# Shaping a nanobody against UPF0147 protein GQ566_00045

The target, UPF0147 protein GQ566_00045 from unclassified Methanosarcinales (possibly a single domain of it): MMPMSIKETVEQCNIILDTILNDTSVPRNIRHAADEIKKNLSNENESISFRAATSLNILNKITNDPNMPMHTRTLVWNLASQFEMIAVEE

The starting nanobody: DVQLVESGGGLVHPGGSLRLSCAASGRTFSIHAMGWFRQAPGKDREFVAAILRLLGFTYYADSVQGRFTISRDNDKNSVYLQMNSLKPEDTAVYYCAALVVAGSGGGLGNYDYWGRGTQVTVSS

Backbone model:
């Protein structure tokens, strides 16, 4: 399987983030983190690697929250994996 | 292109501890994540734990959270699973897996390379 482009990866991340934001079973602090990440990804004044690294810092704060539903933890892992790849590509 | 070799399995009493190791070789620079899965007789393979290679994010299945710890040594291209407070239901063959492709469809069950497994038995 060939890797996705950075643009495609960011688009997929935004879809995942919207899924979290729209899920009423997800605690508010986790939905806030997803919203903050979307804002960081939209900030075209920063490099994509910087945006990904900043987003990883936000994810790190919530990744082991015991109130996070299992299906959301899977989504957060996928986000972290994609952001880690983007953050180191420059 | 990536080979994975597990070690450290064995027989232990309930409440005991074991430390599993997985050494990666070959094109290890392409690895984005490594993880552990397990399969008990007659059951589906299930996710146990995973760690991102560069920044070290970890993720655990609910059944092992707080008892197992995944760690890595990038200089040795290895990951470890420290298993504490072992229970009979932890009995399984434990597999090391490596993910080299990030992006869509990537997930806890879509790893690209797998080891042969190491047996862990927790019995009175």

The site is a largely helical surface spanning target Leu56 to Val88, where the nanobody's CDR loops meet nonpolar side chains such as Trp77 and Met85 and charged ones such as Arg73 and Glu84. Numbering is sequential along each chain rather than by an antibody scheme.

All structures and binding effects here are computed, not measured, and may be mistaken. Each design is made from and compared with the baseline, the best design so far.

## L54M and A102V

What comes of pairing L54M in CDR2 with A102V in CDR3?

The pair is predicted to weaken binding. In the baseline, binder Leu54 rests against target Glu84 and Val88, with a backbone hydrogen bond to Glu84, while binder Ala102 touches target Met85. The variant cannot be placed reliably, so neither substitution can be singled out.

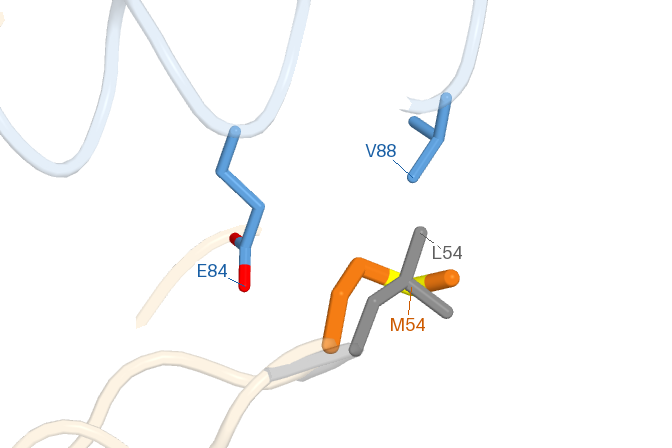
L54M beside target Glu84 and Val88, with the old side chain gray, the new one orange and target residues blue. Only one of the repeated predictions is pictured each time, with dashes for its possible hydrogen bonds; the text counts only contacts that most of the models share.

## L55N

How does a polar amide fare at CDR2 position 55?

Predicted binding is essentially unchanged. Like the leucine, binder Asn55 touches target Leu56 and bonds to target Glu84 through its backbone, and it adds a side-chain hydrogen bond to Glu84. Binder Phe57 loses contact with Leu56, which may offset the gain.

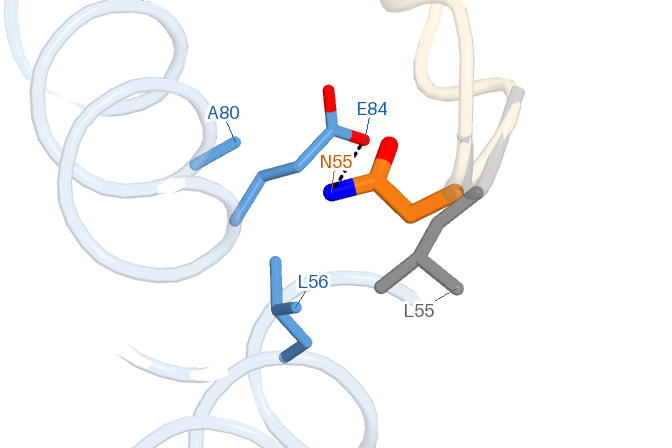
L55N with target Leu56, Ala80 and Glu84.

## L54M and S104Q

What if L54M comes with S104Q in CDR3?

Modelled binding stays about level. Binder Met54 reproduces the leucine's contacts, and neither serine nor glutamine at 104 steadily touches the target, though binder Phe57 and Leu108 lose some packing. Methionine thus seems tolerated, casting suspicion on A102V in the earlier pair.

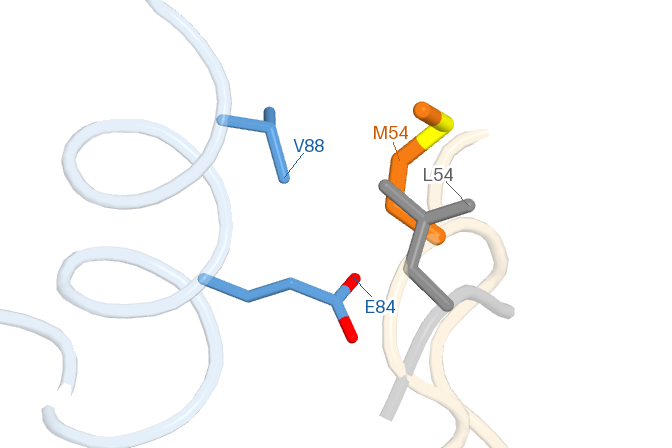
L54M near target Glu84 and Val88.

## A50M

What does a longer side chain do at CDR2 position 50?

It is predicted to weaken binding. Binder Ala50 lies against target Trp77, and the methionine variant has no dependable pose. The space beside the indole ring probably suits only a small residue.

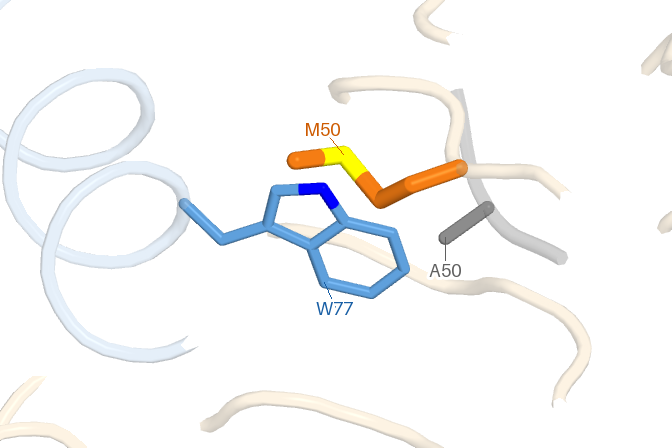
A50M next to target Trp77.

## F57Y

How does adding a hydroxyl to binder Phe57 in CDR2 affect binding?

Weaker binding is predicted. The phenylalanine nestles among target Leu56, Leu59, Asn60, Thr63 and Ala80, whereas the tyrosine design's placement is uncertain. A hydroxyl may be hard to fit or to satisfy in this largely nonpolar patch.

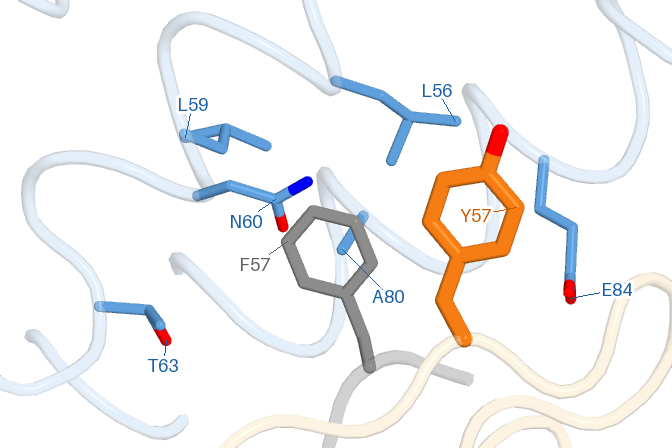
F57Y among target Leu56, Leu59, Asn60, Thr63, Ala80 and Glu84.

## I51Y and S104L

What follows from I51Y in CDR2 together with S104L in CDR3?

Together they are predicted to weaken binding, and no reliable complex emerges. Binder Ile51 only grazes target Trp77 and binder Ser104 has no lasting contact, so the interface offers little explanation.

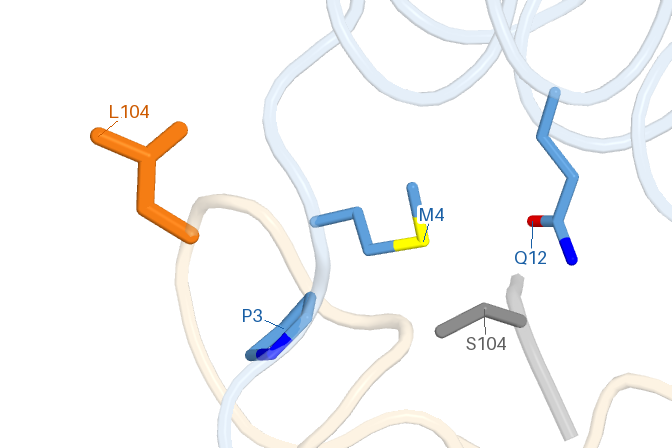
S104L, overlaid on the earlier design's pose, with target Pro3, Met4 and Gln12.

## L55R and V101L

How does L55R in CDR2 combine with V101L in CDR3?

The prediction is for weaker binding. Binder Leu55 contacts target Leu56 and Glu84, while binder Val101 just brushes target Met1. Arginine could in principle pair with Glu84, but the model settles on no pose that would show this, and either substitution could be responsible.

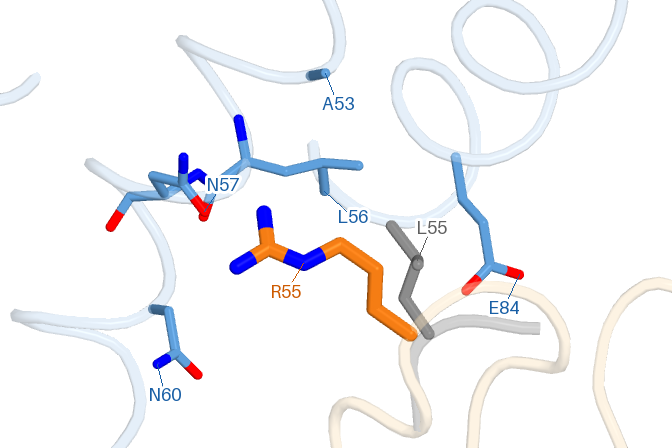
L55R, overlaid on the earlier design's pose, near target Leu56, Asn60 and Glu84.

## Y59E

What happens when an acid replaces the ring at CDR2 position 59?

Little changes in predicted binding. Binder Tyr59 lies against target Arg73 and Trp77, and glutamate keeps the Trp77 contact while forming a salt bridge with Arg73. Charge pairing may roughly compensate for the ring and for a lost contact between binder Leu54 and target Val88.

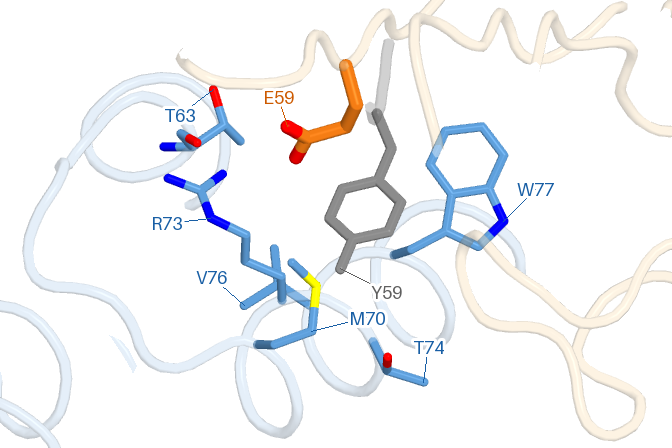
Y59E with target Met70, Arg73, Thr74 and Trp77.

## L108V and Y111F

What is the effect of L108V and Y111F, both in CDR3?

This design is predicted to weaken binding. In the baseline, binder Leu108 leans on target Trp77, which binder Tyr111 scarcely reaches. With no trustworthy pose for the variant, the cause remains open.

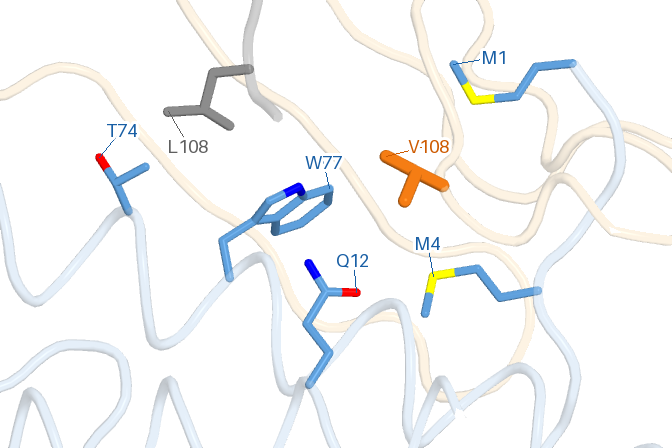
L108V, overlaid on the earlier design's pose, near target Met1, Met4, Thr74 and Trp77.

## G103A

What does a methyl group do at CDR3 position 103?

It leaves predicted binding much as it was. Binder Gly103 only skims target Gln82, and alanine makes no steady contact, so little seems at stake in this pose. Binder His32 gains packing with target Glu84, while binder Phe57 and Leu108 each lose some.

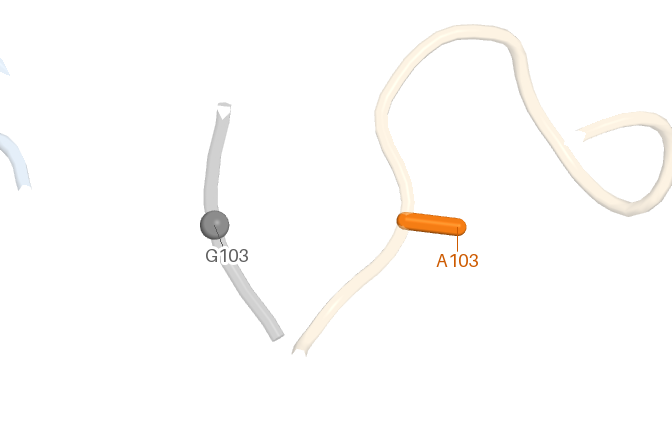
G103A, with the old binder overlaid on the new pose and no target residue close enough to draw.

## L55S and Y59F

How do L55S and Y59F act together in CDR2?

They are predicted to strengthen binding, and both enter the baseline. Binder Ser55 gives up target Leu56 but bonds to target Glu84 through side chain as well as backbone. Binder Phe59 keeps target Arg73 and Trp77 and adds Met70 and Thr74, while binder Phe57 trades target Leu56 for Val76.

Serine's hydroxyl suits a carboxylate, and a ring without a hydroxyl may sit better beside methionine. Neither is tested alone, so the credit belongs to the pair.

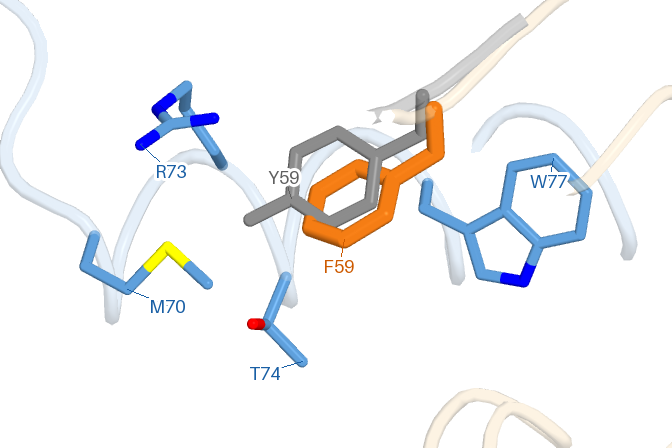
Y59F against target Met70, Arg73, Thr74 and Trp77.

## L54R and S104P

What results from L54R in CDR2 with S104P in CDR3?

Stronger binding is predicted, and both substitutions are carried forward. Binder Arg54 retains the leucine's contacts with target Glu84 and Val88, without an evident salt bridge. Where serine had no steady partner, binder Pro104 makes backbone hydrogen bonds to target Gln12 and Asn78, and binder Gly106 gains one to target Ser81. Proline may stiffen the loop into a useful shape, though its share cannot be separated from the arginine's.

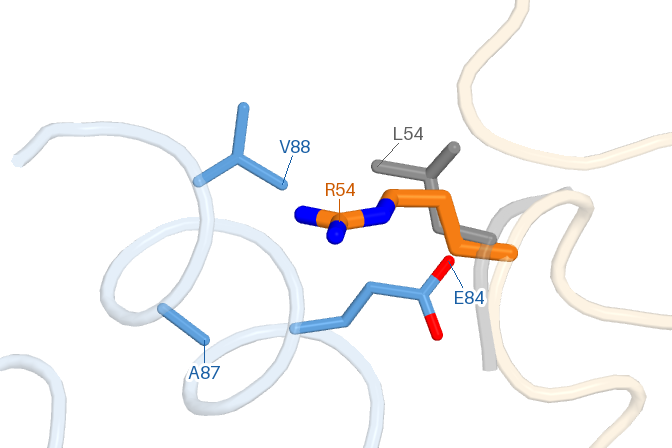
L54R with target Glu84, Ala87 and Val88.

## L108V

How does L108V fare alone on this baseline?

It is predicted to strengthen binding greatly and becomes part of the baseline. Binder Val108 has no steady target contact, whereas leucine touched target Trp77. The gains lie elsewhere: binder Thr58 and Tyr60 form backbone hydrogen bonds to target Thr63 and Arg73, respectively, and binder Ala102 meets target Gln82. Some contacts go, including binder Pro104's bond to target Asn78.

The shorter side chain may let the loops reseat. The earlier L108V design had both Y111F and a different background, so either could explain the contrast.

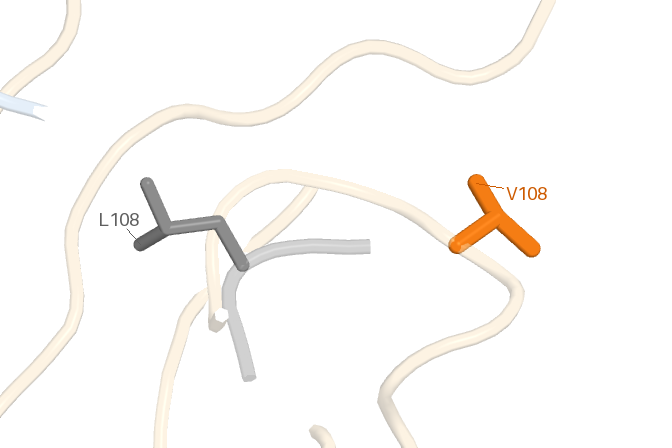
L108V, with the old binder overlaid on the new pose and no target residue near enough to show.

## F59V

What does valine do in place of binder Phe59 in CDR2?

It is predicted to weaken binding sharply. Valine still touches target Thr74 and Trp77 but no longer reaches Met70 or Arg73. Backbone hydrogen bonds from binder Arg54, Thr58 and Tyr60 also vanish, although binder Phe57 gains one. Unlike the earlier glutamate, valine offers no charge to make up for the missing ring.

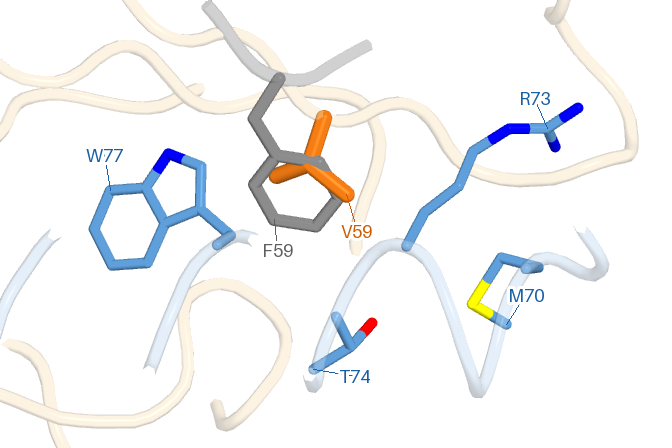
F59V beside target Met70, Arg73, Thr74 and Trp77.

## F59Y and G103L

What if tyrosine returns to CDR2 position 59, alongside G103L in CDR3?

Predicted binding becomes much weaker. Binder Tyr59 gains a hydrogen bond to target Thr74 but loses Met70. Binder Gly103 bonds through its backbone to target Trp77 and Ser81 in this baseline, whereas leucine makes no steady contact. The bonds from binder Thr58 and Tyr60 disappear too. Either substitution could be unsettling the fit.

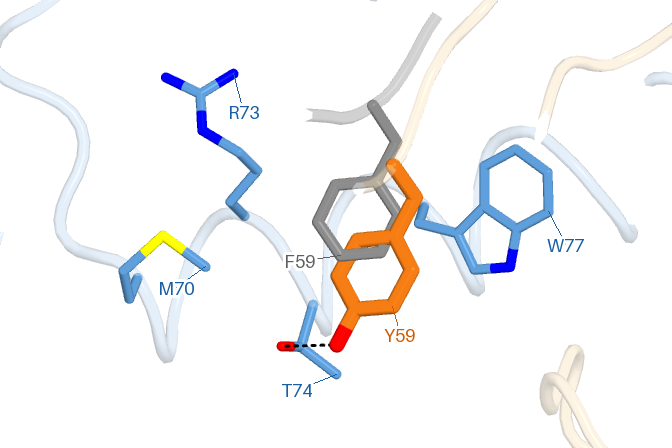
F59Y with target Met70, Arg73, Thr74 and Trp77.

## L52H and F59H

How do histidines fare at CDR2 positions 52 and 59?

They are predicted to weaken binding severely, leaving no credible pose. Binder Leu52 covers target Trp77, Ala80, Ser81 and Glu84, and binder Phe59 flanks the same tryptophan. Polar imidazoles probably replace this packing poorly, though their separate effects are unknown.

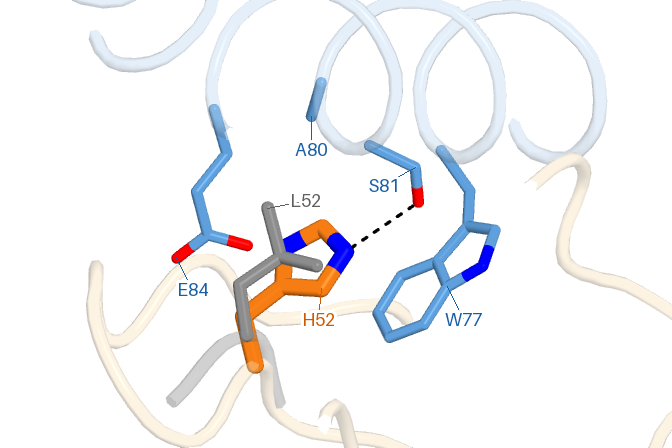
L52H among target Trp77, Ala80, Ser81 and Glu84.

## What this target wants from a binder

The best design carries L54R, L55S, Y59F, S104P and L108V. It is predicted to bind far more strongly than the start, with a confidently modelled interface.

Its sequence: DVQLVESGGGLVHPGGSLRLSCAASGRTFSIHAMGWFRQAPGKDREFVAAILRRSGFTFYADSVQGRFTISRDNDKNSVYLQMNSLKPEDTAVYYCAALVVAGPGGGVGNYDYWGRGTQVTVSS

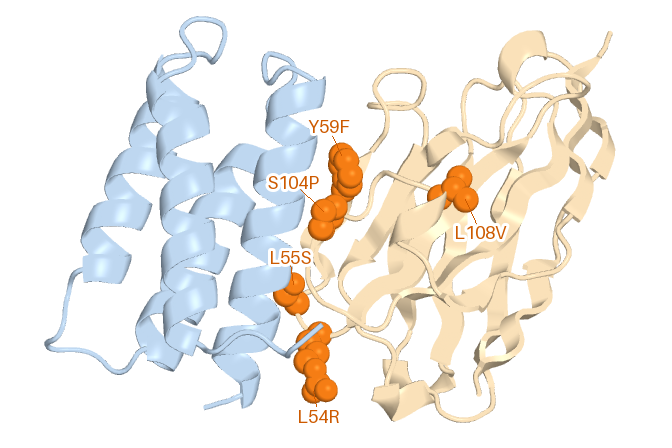
The final complex, with the target pale blue, the binder pale orange and side chains that differ from the start as orange spheres.

The predictions favor a nonpolar surround for target Trp77, with small binder Ala33 and Ala50, aliphatic Leu52, and phenylalanines at 57 and 59 that extend toward target Leu59 and Met70, respectively. At the edges, they favor a small hydrogen-bond donor at binder position 55 for target Glu84 and a side chain at 54 long enough to reach target Val88, while binder Asp62 pairs with target Arg73. In CDR3, the favored combination is Gly103, Pro104 and a short valine at 108, which seems to help indirectly.

The predictions argue against bulk at binder position 50, a hydroxyl at 57 and a small aliphatic residue at 59. On the weaker evidence of paired substitutions, they also discourage histidine at 52 or 59 and larger side chains at 102, or leucine at 103.